The target is the PadR N-terminal domain-containing transcription regulator from Candidatus Izimaplasma.

Target sequence: MKQFTKQIKKGLLELVILKLLNDEDLYGYSLIQKVKEKSNNSLDIKDGTLYPILYRLEDSNMIESYWEQIDTTRSKPRKYYKITDNGKTGLNDMLDEYLEISKGINLILNSEVNNNDL

Starting minibinder sequence: SKQEELEEKAKEEVDDRFQFAKSGDAEDPEASLKRVRKLAEEGLKTFPDQPDAVAFFESKLKETDEKLKELSQ

Predicted complex (target, then binder):
């Protein structure tokens, strides 16, 4: 993985995962698949990347987890993650920060003014 | 069996979270270790008649409590 891509992902994947959990409760594998699908294959994460994010979000009480009922048709129990009210507030704050910073960055990156014209 | 698979997943989660708490990826290692402690206690309640599971979770409680003591010093 390129170093710059790794740096960009580090802060943004928490935002992305929290956003997806705001839309629906998901379990680990379904989160990985949703990230890939919703990003049009631009984001392809693995368990080693996912679970540290989930653990930080749980530790800060932004999400919580629960087990699927054992008597389902599946043989393996699934642990679902759910956004909390604290998580919804945090998501809104993170989205506002991201949008403000992104707007500022895009003003610089999309600048067409060149000092050579002076 | 379903019981054996649930036991294996519970052990894996406790191990993973313990390593996460020590890894520098945890923003709040104390909160992470308290979560490990809670999961190990739940494991003891869920598998009280499984000797290997009981030994695993009791060992993890001991390691976790030692690490929590280190953080408070």
């Amino acid at each position: 993985m390129k170093q710059f891509t790794k740096q960009i992902k580090k802060g943004l994947l928490e935002l992305v995962i929290l956003k997806l959990l705001n839309d629906e409760d998901l379990y680990g594998y379904s989160l990985i698949q949703k990230v890939k699908e919703k990003s049009n294959n631009s984001l392809d994460i693995k368990d080693g990347t996912l679970y540290p994010i989930l653990y930080r979000l749980e530790d800060s009480n932004m999400i919580e987890s629960y087990w699927e009922q054992i008597d389902t048709t599946r043989s393996k129990p699934r642990k679902y993650y759910k956004i909390t009210d604290n998580g919804k507030t945090g998501l809104n704050d993170m989205l506002d920060e991201y949008l403000e910073i992104s707007k500022g960055i895009n003003l610089i990156l999309n600048s067409e003014v060149n000092n050579n014209d002076l | 069996s379903k019981q054996e698979e649930l036991e294996e997943k519970a052990k894996e989660e406790v191990d993973d979270r313990f390593q996460f708490a020590k890894s520098g990826d945890a923003e709040d290692p104390e909160a992470s270790l308290k979560r490990v402690r809670k999961l190990a206690e739940e494991g003891l309640k869920t598998f009280p008649d499984q000797p290997d599971a009981v030994a695993f979770f009791e060992s993890k409680l001991k390691e976790t409590d030692e690490k929590l003591k280190e953080l408070s010093q």

All structures and binding outcomes here were predicted by computation, and none has been measured.

Round 1 made the replacements R17Q and E27V in the starting design, the first parent. With these in place, predicted binding was far weaker. R17, on the binder's first helix, had rested against target Y55 and formed salt bridges with E58 and D59, while E27, in the following loop, had leaned on target R56. The variant could not be placed reliably on the target. Both replacements removed a charge that complemented its surroundings, so either could have been responsible.

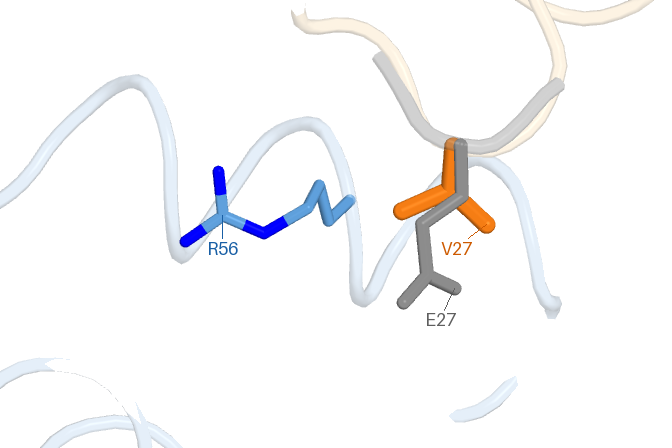
E27V near target R56, with the variant laid onto the parent's pose, the old side chain in gray, the new one in orange and the target in blue. Dashes in these pictures mark polar contacts in a single prediction; only those that persist from model to model count as bonds in the text.

Round 2 tried L6M and R35E, and the predicted consequence was greatly weakened binding. Binder L6 had sat against target P77, and R35, on the second helix, against target E58. No trustworthy complex emerged. A glutamate at 35 would face the acidic E58 and D59, making repulsion a plausible cause, though the more flexible methionine may also have contributed.

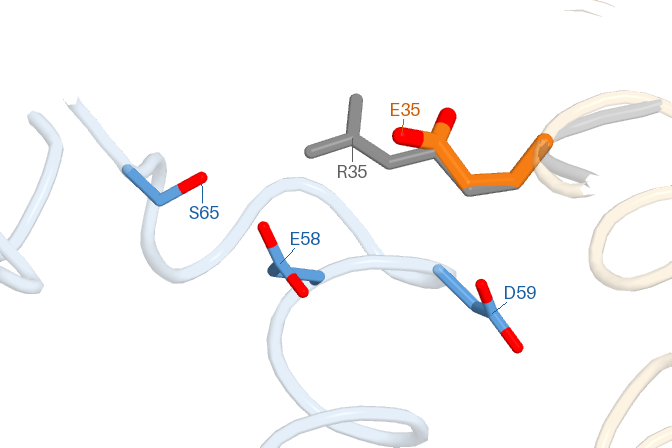
R35E overlaid on the parent's pose, with target E58, D59 and S65.

Round 3 combined D16F, F20W and S32K, and there was reason to expect much weaker binding. In the parent, D16 touched target Y55, F20 nestled among P52, Y55 and R56, and S32 hydrogen-bonded to D59. The variant's position on the target was uncertain. All three side chains had grown, which may have crowded a closely fitting surface.

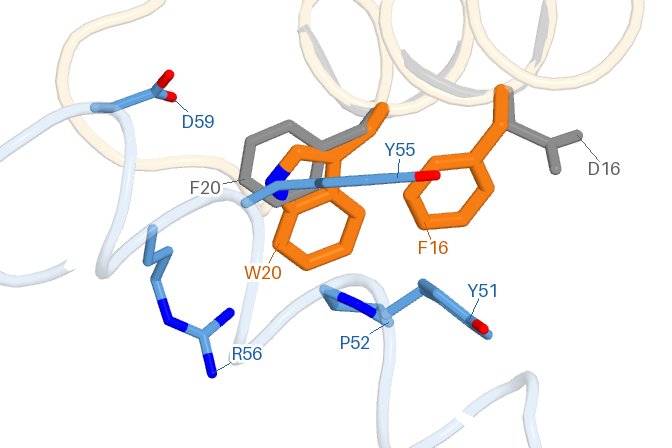
F20W and D16F overlaid on the parent's pose, with target Y51, P52, Y55, R56 and D59.

In round 4, E13Q and R35K, when placed in the parent, shifted predicted binding favorably. Q13, on the first helix, gave up the glutamate's salt bridge with target K79 but stayed against that side chain. K35 traded the arginine's contact with target E58 for one with D59 and a hydrogen bond to N61. The gain could not be assigned to either replacement, but the K79 salt bridge appeared dispensable. This variant became the parent.

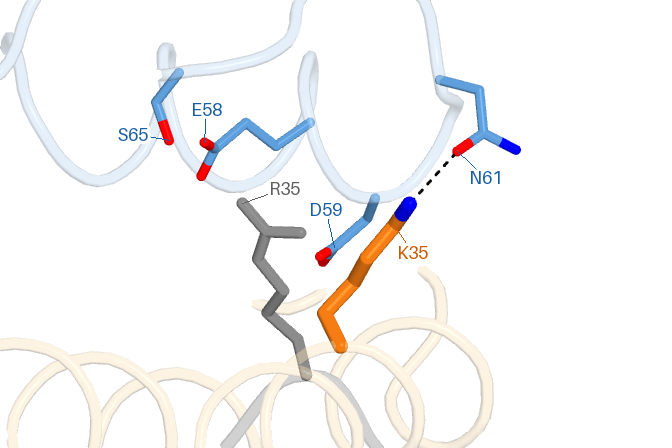
R35K with target E58, D59, N61 and S65.

Round 5 put Q13R and E66K on the binder, and computed binding went down. R13 reached target Y55, formed a salt bridge with E58 and hydrogen-bonded to Y81, while binder K2 picked up target T73. However, R13 also brought a positive charge close to target K79, which may have outweighed the added contacts. Position 66, on the third helix, had no lasting contact with the target in either form.

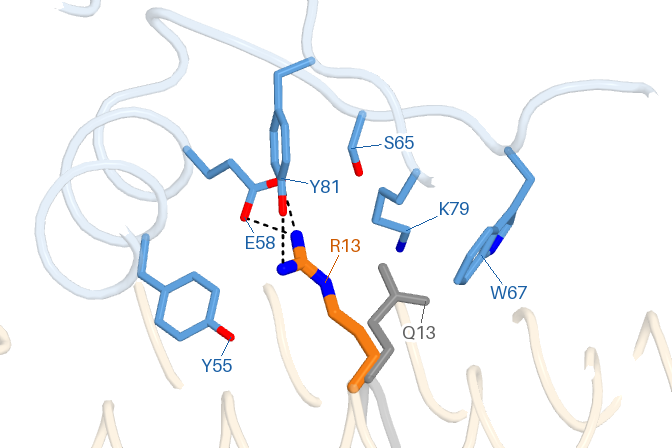
Q13R with target Y55, E58, S65, W67, K79 and Y81.

Round 6 introduced R17Y and S32W, and as a result much of the predicted affinity was lost. No dependable binding arrangement was found. Binder R17 and S32 had both engaged target D59, through a salt bridge and a hydrogen bond, and R17 had also paired with E58. Bulky, neutral rings were probably poor substitutes beside these carboxylates.

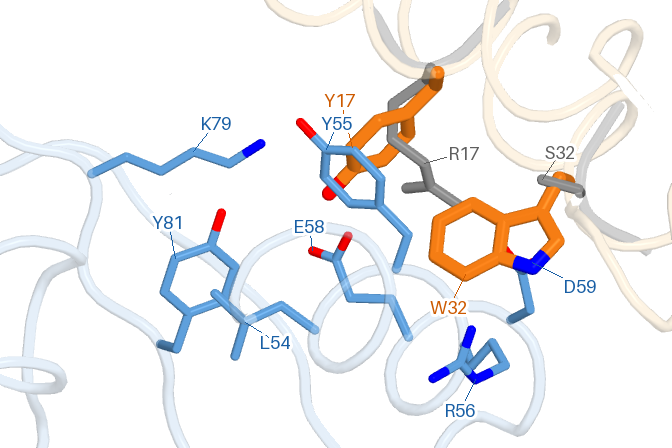
R17Y and S32W overlaid on the parent's pose, with target L54, Y55, R56, E58, D59, K79 and Y81.

Round 7 tested A10G, E27V and K35S. With these in place, modelled binding was far weaker than for the parent, and the variant had no well-defined position on the target. Valine could not keep the salt bridge that E27 made with target R56 in this parent, and serine was probably too short to reach D59 and N61 as K35 had. A10 had made no persistent contact, but glycine tends to destabilize a helix.

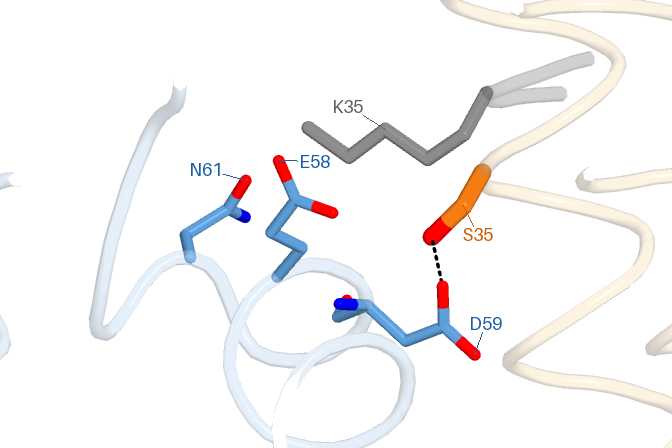
K35S with target E58, D59 and N61.

Round 8 paired D25N with A31Q, and the predicted consequence was weakened binding. D25, in the binder's loop, had used its backbone to hydrogen-bond to target R56, whereas N25 only grazed that residue. Q31, on the second helix, merely brushed target D59 and N61. New contacts from binder K2 to target R74 and from D16 to Y55 did not compensate. Aspartate's charge may have helped hold the loop near R56.

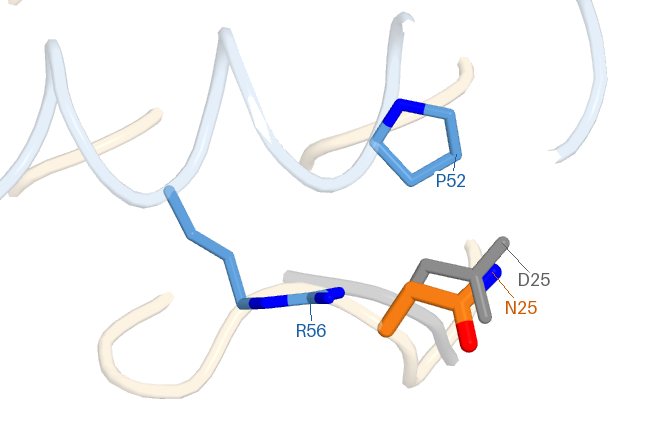
D25N with target P52 and R56.

Round 9 made K2Q and F20Y, and these were expected to make binding weaker. Q2 lost the lysine's hydrogen bond to the backbone of target I70 and only skimmed the surrounding loop. Y20 kept the phenylalanine's contacts with target P52 and Y55, but the bond from binder D25 to R56 disappeared. The added hydroxyl may have disturbed the neighboring binder loop.

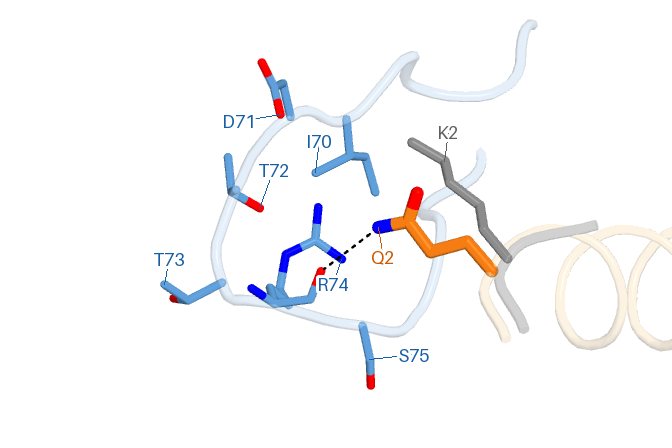
K2Q with target I70, D71, T72, T73, R74 and S75.

In round 10, D25Y and A31Q shifted predicted binding very unfavorably. The backbone bond from position 25 to target R56 was lost again, although Q31 settled against target D59, binder E5 against P77 and D16 against Y55. This variant differed from that of round 8 only at position 25, so tyrosine appeared to suit the loop even less than asparagine.

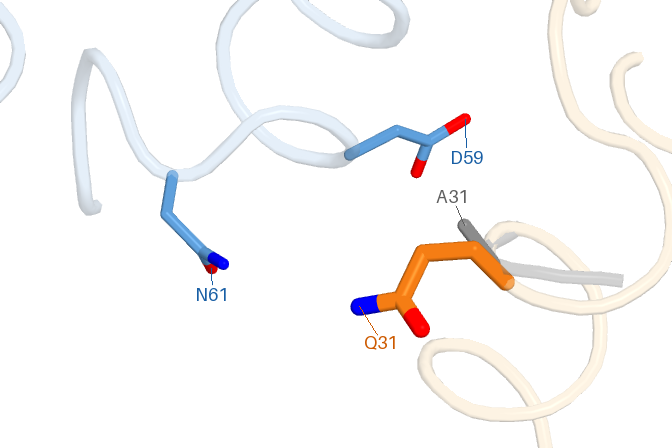
A31Q with target D59 and N61.

Round 11 put K2E and K9N on the binder, and computed binding stayed about level, so the parent was kept. E2 lost the bond to target I70 and found no regular partner. K9, on the first helix, had lain against target W67 and P77, while N9 hardly reached P77. Neither lysine seemed essential.

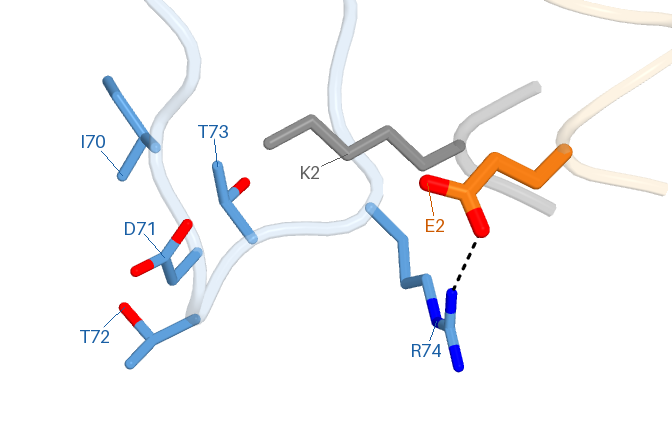
K2E with target I70, D71, T72, T73 and R74.

Round 12 tried K2A and F20V, and predicted affinity fell sharply as a result. The complex could not be modelled with confidence. Since the bond from K2 to target I70 had just seemed expendable, F20V was the likelier cause. Valine is short, favors helices less, and could hardly cover target P52 and Y55 as a phenyl ring did.

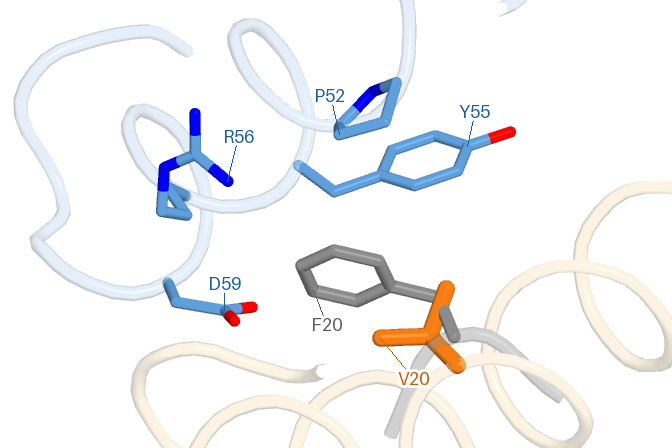
F20V overlaid on the parent's pose, with target P52, Y55, R56 and D59.

Round 13 brought in K9A and E27N. With these in place, predicted binding was stronger than for the parent. A9 still met target W67 and P77, suggesting that a methyl group sufficed on that nonpolar surface, and binder E5 gained contact with target S75. N27 stayed against target R56, giving up the salt bridge but also ending a close approach to the like-charged target E14. Unlike the valine tried earlier, it kept the position polar. Both replacements were carried forward, their separate shares unknown.

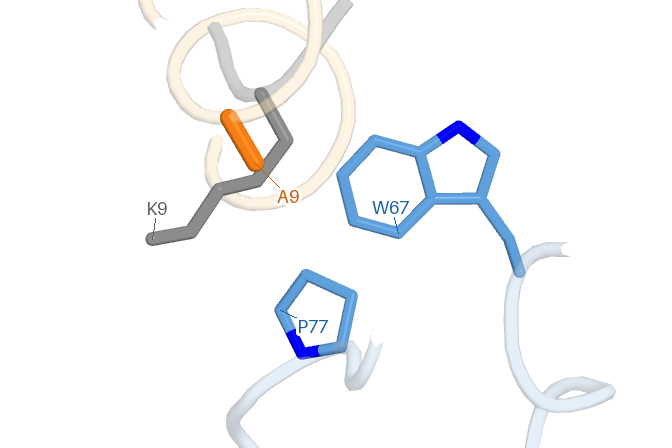
K9A with target W67 and P77.

Round 14 combined F20Y and D25R, and the predicted consequence was greatly weakened binding. Y20 retained target P52 and Y55 but lost R56. R25 lost its backbone bond to R56 and held no stable contact, perhaps because the two arginines repelled each other. Farther away, binder E5 left target S75, and Q13 lost a hydrogen bond it had made to K79 in this parent.

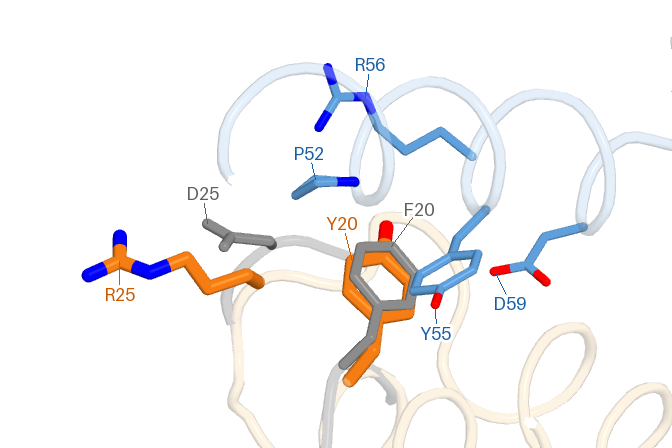
F20Y and D25R with target P52, Y55, R56 and D59.

Round 15 tested K2P, D15N and G43A, which were expected to make binding neither stronger nor weaker. P2 rested on target I70, where the lysine had by now only brushed the loop, while the hydrogen bond from binder Q13 to target K79 disappeared. Positions 15 and 43 remained out of regular contact with the target. The parent stayed unchanged.

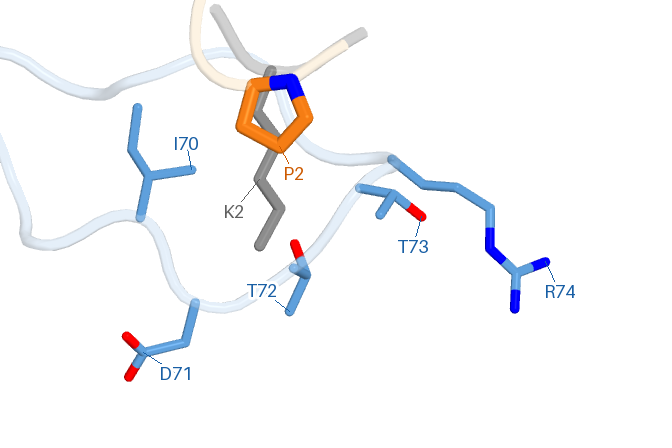
K2P with target I70, D71, T72, T73 and R74.

In round 16, A31V and K35R left predicted binding about where it was. V31 made fuller contact with target D59. R35 kept the hydrogen bond to target N61, formed a salt bridge with D59, and lay against E58 while bonding to its backbone. Binder K2 gained target D71, and Q13 lost its bond to K79. The richer contacts brought no clear benefit, and the variant was not kept, but either basic residue seemed workable at 35.

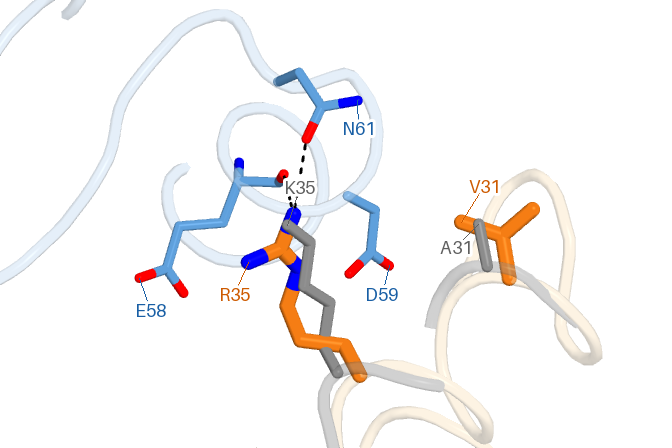
K35R and A31V with target E58, D59 and N61.

Round 17 put K2S, Q13L and A26V on the binder, and computed binding went up. L13 exchanged the glutamine's hydrogen bond to target K79 for a broader fit against Y55, W67 and K79. Leucine suits aromatic rings and a lysine's hydrocarbon stem, and lacks the charge that arginine had brought here. S2 had no lasting contact, V26 only grazed target D59 as alanine had, and binder D25 gained target P52. L13 was the most plausible source of the gain, though it was not tested alone. All three replacements entered the parent.

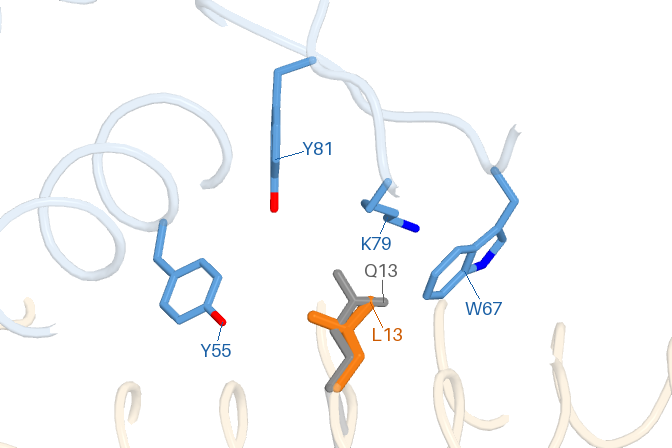
Q13L with target Y55, W67, K79 and Y81.

Round 18 made E5N, A10E and F20L, and as a result a large part of the predicted affinity was lost. No reliable complex was obtained. E5 had only skimmed target R74 through P77, and A10 had just reached W67, whereas F20 had been seated among P52, Y55 and R56. Losing the flat ring was a likely cause, although a new charge beside W67 could also have hurt.

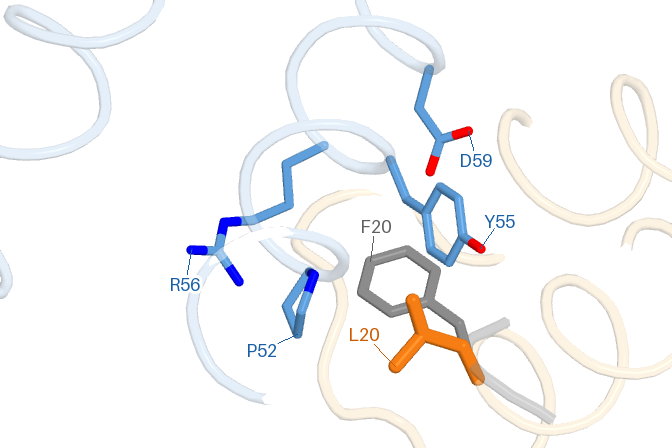
F20L overlaid on the parent's pose, with target P52, Y55, R56 and D59.

Round 19 tried E5M and A31F. With these in place, predicted binding was weaker than for the parent. M5 settled on target S75, F31 pressed against D59, and binder E12 formed a salt bridge with target K76, but L13 lost Y55. The larger side chains at the edges may have shifted the binder at the expense of a central contact.

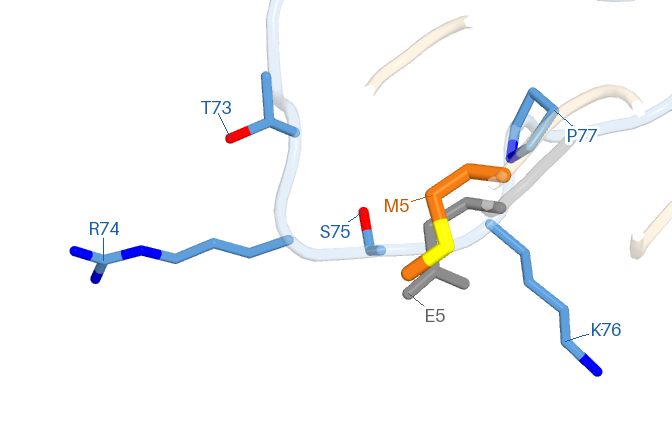
E5M with target T73, R74, S75, K76 and P77.

The best design overall came from round 17. It differed from the start by K2S, K9A, E13L, A26V, E27N and R35K, had a confidently modelled interface, and was predicted to bind far better.

Final sequence: SSQEELEEAAKELVDDRFQFAKSGDVNDPEASLKKVRKLAEEGLKTFPDQPDAVAFFESKLKETDEKLKELSQ

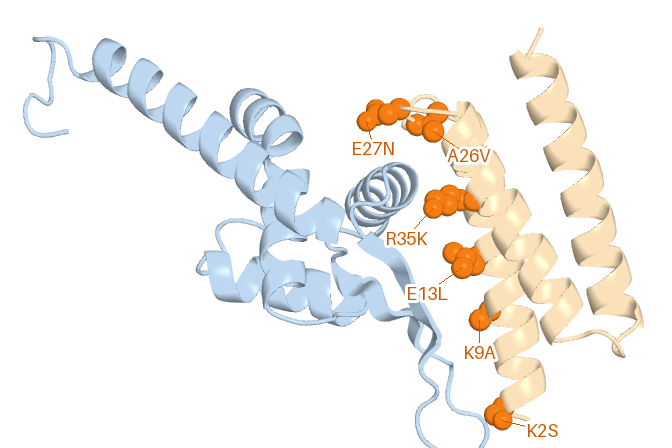
The final complex, with the target in pale blue, the binder in pale orange and the side chains that differ from the start as orange spheres.

Against this target, the predictions favor a first helix that presents nonpolar side chains: L6 and a small A9 against target W67 and P77, L13 across Y55, W67 and K79, and F20 among P52, Y55 and R56. They also favor basic or hydrogen-bonding partners for the target's acidic patch, with R17 pairing with E58 and D59, S32 bonding to D59, and lysine or arginine at 35 reaching D59 and N61. In the binder's loop, they favor D25 with its backbone bond to target R56, and a polar residue such as asparagine at 27. Position 2 appeared tolerant.

The predictions argue against replacing R17, F20, D25 or S32, since every variant that did so fared worse, though always alongside other changes. They likewise discourage arginine at 13 beside target K79, valine at 27, an acidic or very short residue at 35, and side chains larger than valine at 31. Added contacts alone were a poor guide, and the favored designs kept the central fit around target Y55 and R56 while avoiding like charges nearby.